# A minibinder against a bacterial endoribonuclease L-PSP

The starting design is a 67-residue minibinder with a short strand followed by three helices. It lies against a bacterial endoribonuclease L-PSP, of which the sequence shown may be a single domain.

Target: MSIIKQVEGLKPNGHYALAVVDGGRIYVSGQFSVSLENGEKVFGTVEDEAKRVLSNIDKILKAAGSSAAKILKSTVYVDDLKNWDKINDIYSSFFKDHIHARTIICVKELHYGFKLEMDVIAGF

Starting design: DEYAVYFSEEDMREIARAKVEQYVQNGMSEEEIFAQVRSRFGGNPEALARILAYLREFIAEAEAASQ

Folding the sequences together gives this model.
Amino acid sequence: MSIIKQVEGLKPNGHYALAVVDGGRIYVSGQFSVSLENGEKVFGTVEDEAKRVLSNIDKILKAAGSSAAKILKSTVYVDDLKNWDKINDIYSSFFKDHIHARTIICVKELHYGFKLEMDVIAGF
Amino acid sequence: DEYAVYFSEEDMREIARAKVEQYVQNGMSEEEIFAQVRSRFGGNPEALARILAYLREFIAEAEAASQ
Repeated sequence: MSIIKQVEGLKPNGHYALAVVDGGRIYVSGQFSVSLENGEKVFGTVEDEAKRVLSNIDKILKAAGSSAAKILKSTVYVDDLKNWDKINDIYSSFFKDHIHARTIICVKELHYGFKLEMDVIAGF
Repeated sequence: DEYAVYFSEEDMREIARAKVEQYVQNGMSEEEIFAQVRSRFGGNPEALARILAYLREFIAEAEAASQ
């Protein structure tokens, strides 16, 4: 098992890894709309936050020798299920031909007041 | 340097195994698999060298078993 502690300004704020590599898979902890440069929170529309989260996840995966094209499963946590169609449009634009297993679930609230959080499992 | 990814030997071996499965299952050529690994791990020379070594070993094993 290998632990990824930090990628640029992305690092865990607690007792957990940014990502874990084991058994030929990468398990990425929940990501929020955080700046790659300085780790600061960047609030916006759900579209803005989703695009940044996906870009951050792709950066984490690339640092490990993978990429977003290798995602097998993603889980999207939203604060409002009315955002389903917006998230689906962002997915279609970002992933294009890459189809993977997905769950979108509405939660009571997200940490720091973000509109979206996402975790993924990827291969190589 | 603080953002470099360090793999255990076991994980480098399992990454190479996953790539051999793609070679066997997807009809990828050996050249394609090695090129992909070099491209993906080029920023991590130590991991690249170990993963390539395991990849060569596993491909040789797979080909011997198919005789």

The binder's strand runs along the target's N-terminal strand, with binder Tyr3 against target Val7 and binder Val5 against target Ile4. Binder Ser8 and Asp11 hydrogen-bond to the very start of the target chain. Further along, the binder's first two helices gather around the target's C-terminal Phe124 and the loop at its Gly65.

All structures here are computed, and every effect on binding is inferred from these models rather than measured. Each design carries a single replacement and is compared with the template, meaning the best design up to that point.

## The helix faces and the strand

Scoring valine in place of Phe41 suggests poorer binding to the target. The phenylalanine, in the binder's second helix, rests on target Gly65 and Phe124, whereas the valine design has no reliably predicted placement. A short, branched side chain probably cannot span these residues as a flat ring does. The starting design remains the template.

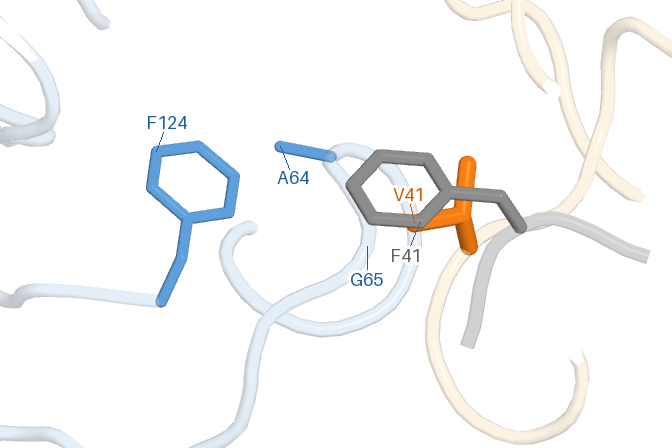
Valine in place of Phe41, overlaid on the earlier design's pose near target Ala64, Gly65 and Phe124, with the old side chain gray, the new one orange and target residues blue. The close-ups each come from a single predicted structure, whose polar contacts are dashed; a bond that most other predictions lack is treated as absent in the text.

Introduced into the binder's strand, alanine in place of Val5 gives a predicted affinity that is compromised. Valine packs against target Ile4, and with only a methyl group left, the position of the binder becomes uncertain. The strand appears to need nonpolar bulk here, and the alanine is discarded.

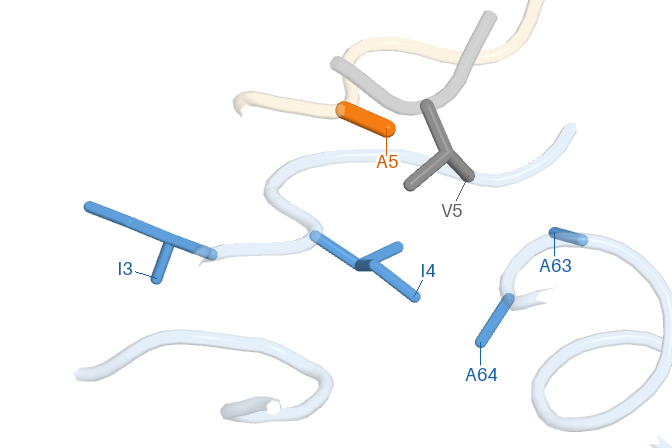
Alanine in place of Val5, with target Ile3, Ile4, Ala63 and Ala64.

With glutamate in place of Asp11, the binder's modelled affinity falls. The aspartate, in the first helix, hydrogen-bonds to the backbone of target Met1 and Ser2 and to the Ser2 side chain. It also touches target Met1 and Val21, and lies near the like charge of target Asp22. Glutamate yields no dependable complex. Since the charge is unchanged, the extra methylene probably carries the carboxylate out of position. Asp11 is retained.

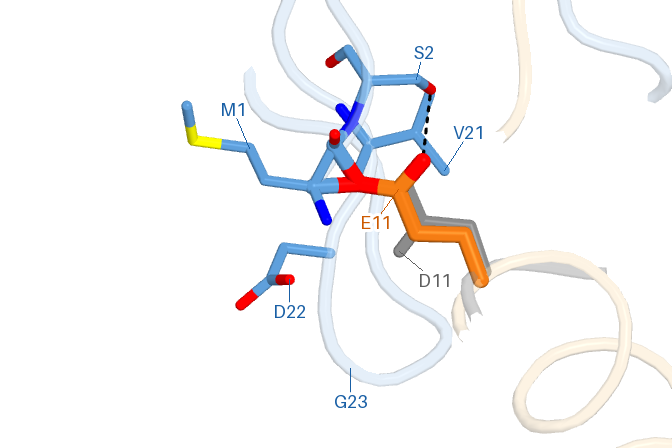
Glutamate in place of Asp11, with target Met1, Ser2, Val21, Asp22 and Gly23.

In our computational screen, phenylalanine in place of Tyr3 is predicted to leave binding about the same. Either ring packs on target Val7 from the binder's strand, so the hydroxyl seems to contribute little in this template. The tyrosine stays.

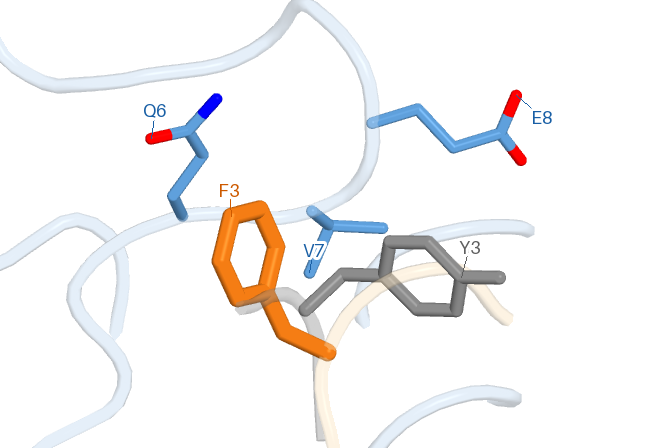
Phenylalanine in place of Tyr3, with target Gln6, Val7 and Glu8.

For the design with isoleucine in place of Val5, the interface is predicted to bind better. Isoleucine keeps the contact with target Ile4 and also reaches Ala63, in a neighboring target helix. It has the β-branching that suits a strand, and its additional carbon plausibly fills space that valine leaves open and alanine leaves emptier still. This design becomes the template.

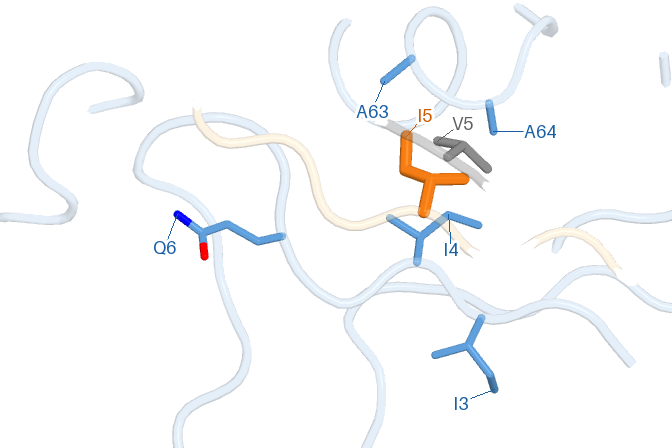
Isoleucine in place of Val5, with target Ile3, Ile4, Gln6, Ala63 and Ala64.

## Around the target's N-terminal segment

Scoring lysine in place of Glu2 suggests better binding to the target. The glutamate, in the loop ahead of the binder's strand, has no lasting contact. Lysine lies against target Gln6 and makes a backbone-to-backbone hydrogen bond with target Glu8, while binder Ala4 gains packing on target Lys5. Reversing the charge may let this end of the binder settle beside the acidic Glu8, although no salt bridge is seen. Lys2 is carried forward.

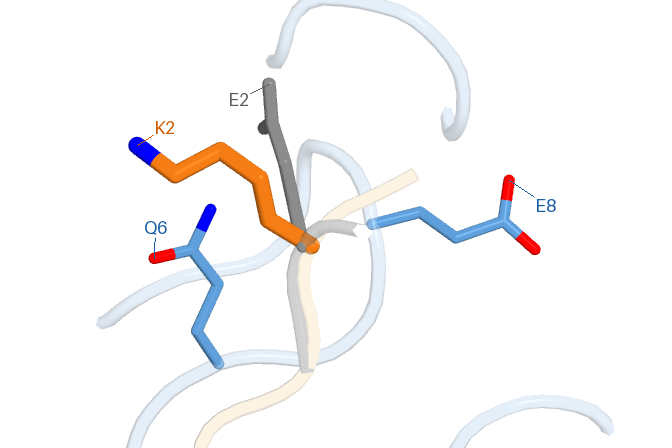
Lysine in place of Glu2, with target Gln6 and Glu8.

Introduced into the first helix, asparagine in place of Asp11 gives a computed affinity that is severely compromised. The aspartate's hydrogen bonds to target Met1 and Ser2 give way to a model with no trustworthy binding mode. Asparagine is nearly the same size and avoids the like charge near target Asp22, but it exchanges an accepting oxygen for a donating amide group. Together with the glutamate result, this suggests that both the carboxylate and its reach matter. The template is unchanged.

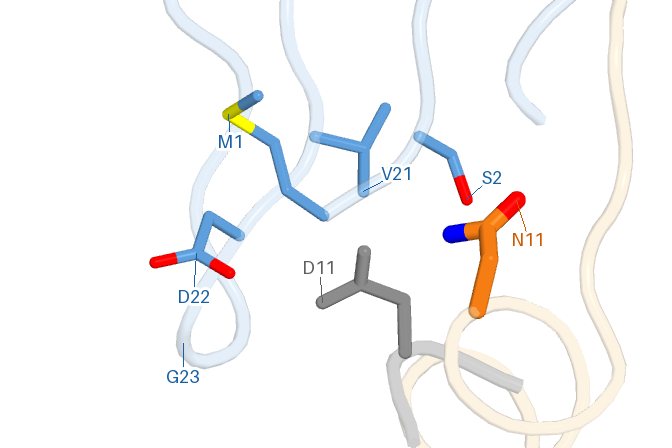
Asparagine in place of Asp11, with target Met1, Ser2, Val21, Asp22 and Gly23.

With methionine in place of Phe7, the predicted affinity falls. In the template, this residue in the loop after the binder's strand packs on target Ala64, whereas methionine turns to target Ser2. Distant contacts shift as well. Binder Ala18 meets target Phe124, and binder Lys19 hydrogen-bonds to the backbone of target Gly65 and leaves the like charge of target Lys70, but binder Phe41 loses its hold on Phe124. The rigid ring may seat the binder better than a flexible chain does, and Phe7 is kept.

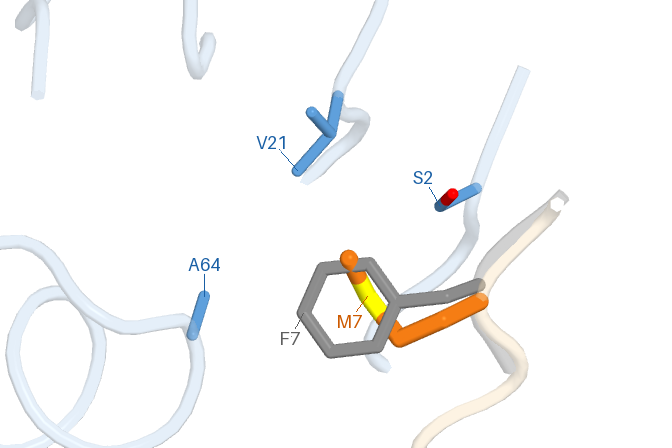
Methionine in place of Phe7, with target Ser2, Val21 and Ala64.

In our computational screen, arginine in place of Ser8 is predicted to strengthen binding. The backbone hydrogen bond from this binder loop position to target Ser2 survives, and the longer side chain adds packing on target Met1. The aliphatic stem of arginine is a reasonable partner for methionine and probably covers surface that serine cannot reach. Arg8 joins the template.

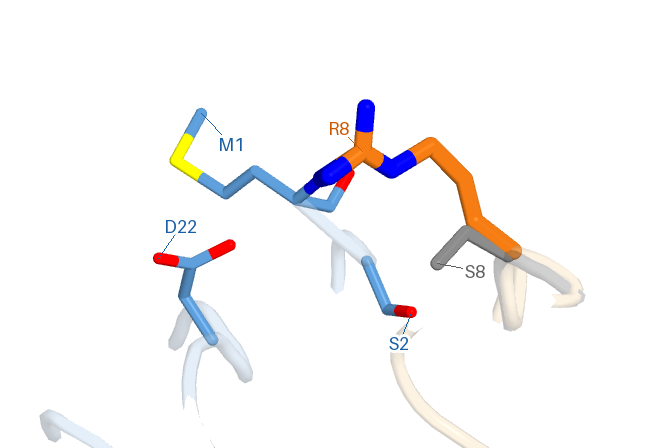
Arginine in place of Ser8, with target Met1, Ser2 and Asp22.

## The helical bundle and its margins

For the design with alanine in place of Gly42, the modelled interface binds much as before. Neither residue makes a persistent target contact from the loop after the binder's second helix. The loop appears to accommodate a methyl group without benefit, so glycine remains.

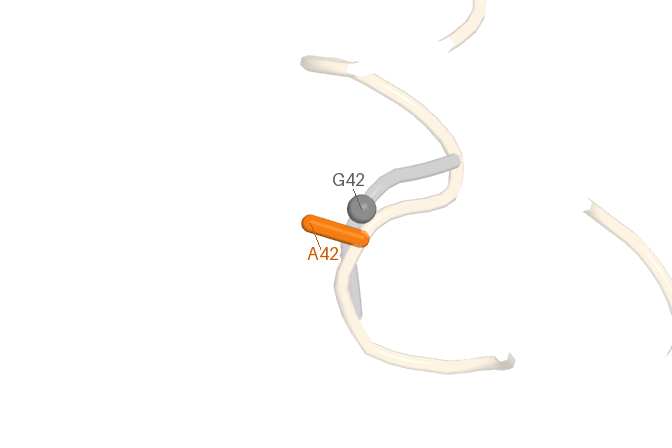
Alanine in place of Gly42, with no target residue near enough to be drawn.

Scoring tyrosine in place of Asp11 suggests much poorer binding to the target. Where aspartate fits against target Met1, Ser2 and Val21, the tyrosine design cannot be placed with confidence. A bulky neutral ring is unlikely to reproduce the hydrogen bonds of a compact carboxylate, and it may also crowd the site. The aspartate again stays.

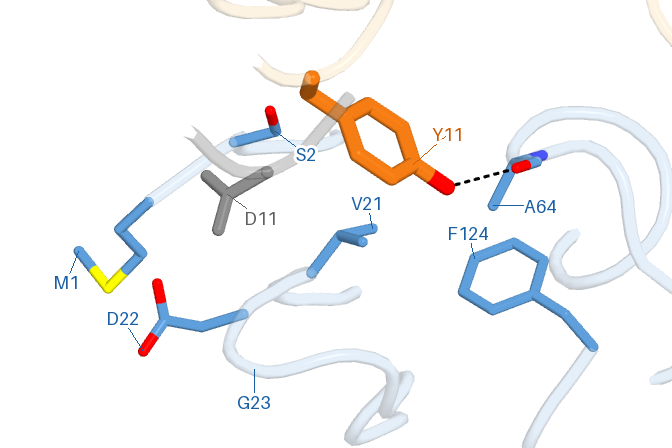
Tyrosine in place of Asp11, with target Met1, Ser2, Val21, Asp22, Gly23, Ala64 and Phe124.

Introduced into the first helix, isoleucine in place of Ala18 gives a predicted affinity that is improved. Alanine makes no stable contact, while isoleucine packs on target Gly24 and Phe124. An exposed ring beside a glycine offers a natural surface for a larger hydrophobic side chain. Binder Asp11 loses its hydrogen bond and packing with target Met1, but the new contacts apparently outweigh that loss. This design is the new template.

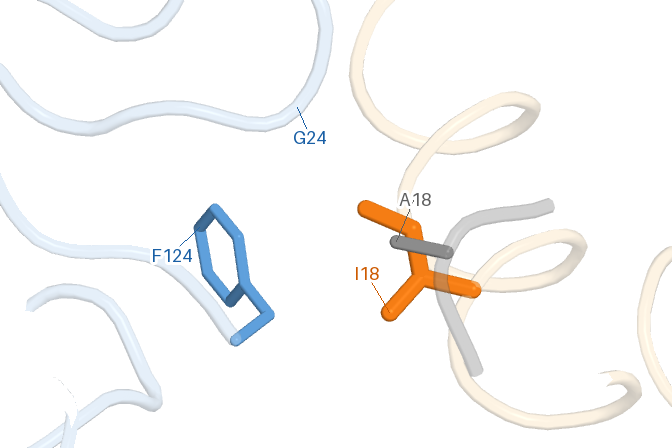
Isoleucine in place of Ala18, with target Gly24 and Phe124.

With lysine in place of Arg40, the computed affinity holds roughly steady. Both residues pack on target Gly65 from the binder's second helix. Lysine no longer sits close to the like charge of target Lys70, but this brings no clear advantage, so the repulsion may be weak. Arg40 is retained.

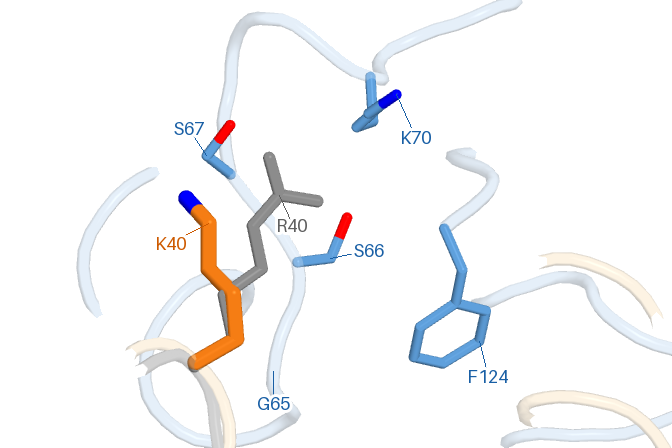
Lysine in place of Arg40, with target Gly65, Ser66, Ser67, Lys70 and Phe124.

In our computational screen, threonine in place of Glu14 is predicted to leave binding essentially unchanged. From the binder's first helix, each side chain only grazes target Gly23 and Gly24. So light a contact probably depends little on length or charge, and the template keeps its glutamate.

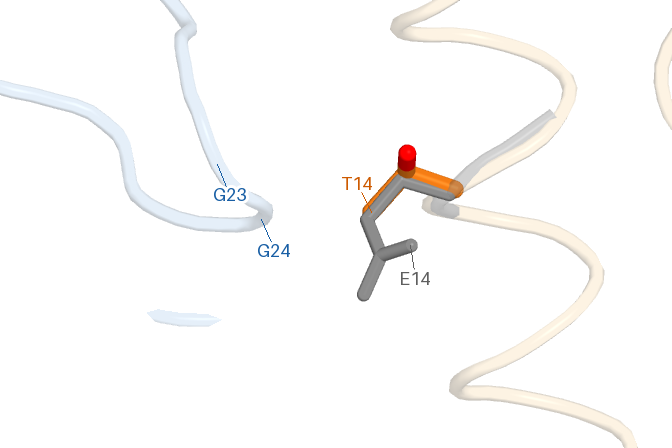
Threonine in place of Glu14, with target Gly23 and Gly24.

## The strand pairing and the third helix

For the design with glutamate in place of Ala4, the interface is predicted to bind about equally well. Like alanine, glutamate pairs through its backbone with target Lys5 and Gln6 and packs on both. No salt bridge to Lys5 appears, consistent with a position that works mainly through its main chain. The replacement is not adopted.

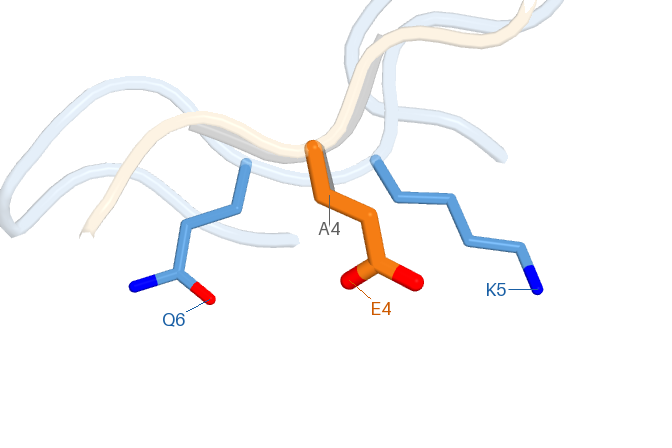
Glutamate in place of Ala4, with target Lys5 and Gln6.

Scoring lysine in place of Ala49 suggests little change in binding to the target. The position lies in the binder's third helix, and neither side chain engages the target steadily. The added charge seems too remote to matter, and alanine stays.

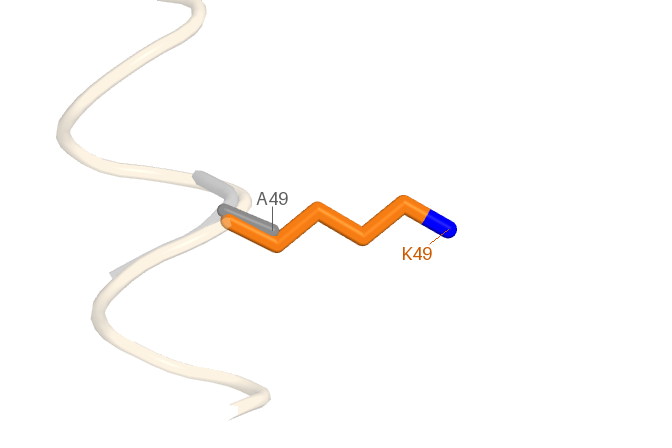
Lysine in place of Ala49, with no target residue within drawing range.

Introduced into the strand, tyrosine in place of Ala4 gives a modelled affinity that is compromised. The backbone hydrogen bonds to target Lys5 and Gln6 persist, as does packing on Gln6, but packing on Lys5 is lost. Because glutamate is tolerated, length alone is an unlikely cause, and the broad, rigid ring may simply fit less well. Ala4 is kept.

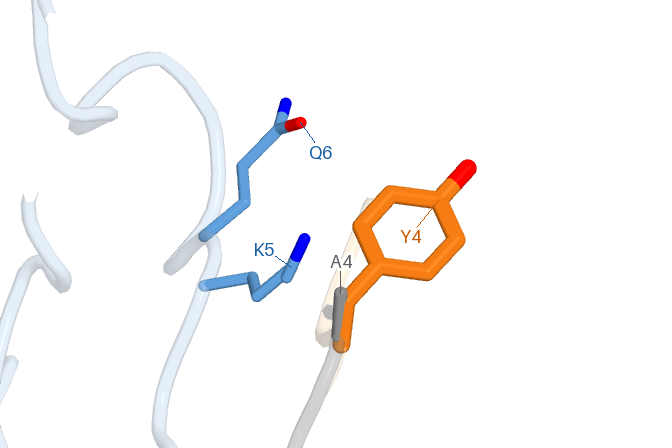
Tyrosine in place of Ala4, with target Lys5 and Gln6.

## The assembled interface

The best design overall carries lysine in place of Glu2, isoleucine in place of Val5, arginine in place of Ser8 and isoleucine in place of Ala18. Its interface is modelled with confidence, and it is predicted to bind far better than the starting design.

Final design: DKYAIYFREEDMREIARIKVEQYVQNGMSEEEIFAQVRSRFGGNPEALARILAYLREFIAEAEAASQ

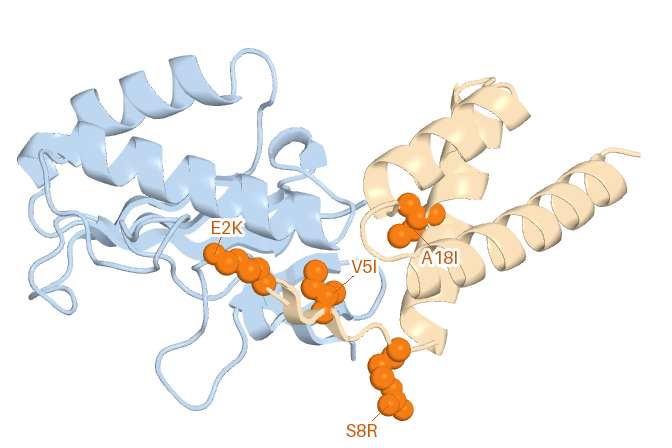
The whole final complex, with the target pale blue, the binder pale orange and the side chains that differ from the start as orange spheres.

Along the target's N-terminal strand, the predictions favor backbone pairing, supplied by binder Lys2, Ala4 and Tyr6, supported by nonpolar packing. They favor isoleucine at binder position 5 against target Ile4 and Ala63, phenylalanine at position 7 against target Ala64, and a long side chain such as arginine at position 8 against target Met1. Either tested ring serves at position 3, and lysine is preferred to glutamate at position 2. At position 11, they favor aspartate hydrogen-bonded to target Ser2 over every alternative tried.

Around target Phe124, the models favor hydrophobic cover from binder Ile18 and Phe41. Binder Ile15, Lys19 and Gln22 also contact this residue, the last two through hydrogen bonds to its backbone, but these positions are untested. The tested replacements at binder positions 14, 40, 42 and 49 make little difference. The predictions argue against shrinking binder residues 5 or 41, exchanging the ring at position 7 for methionine, placing tyrosine at position 4 and, most of all, giving up the short carboxylate at position 11.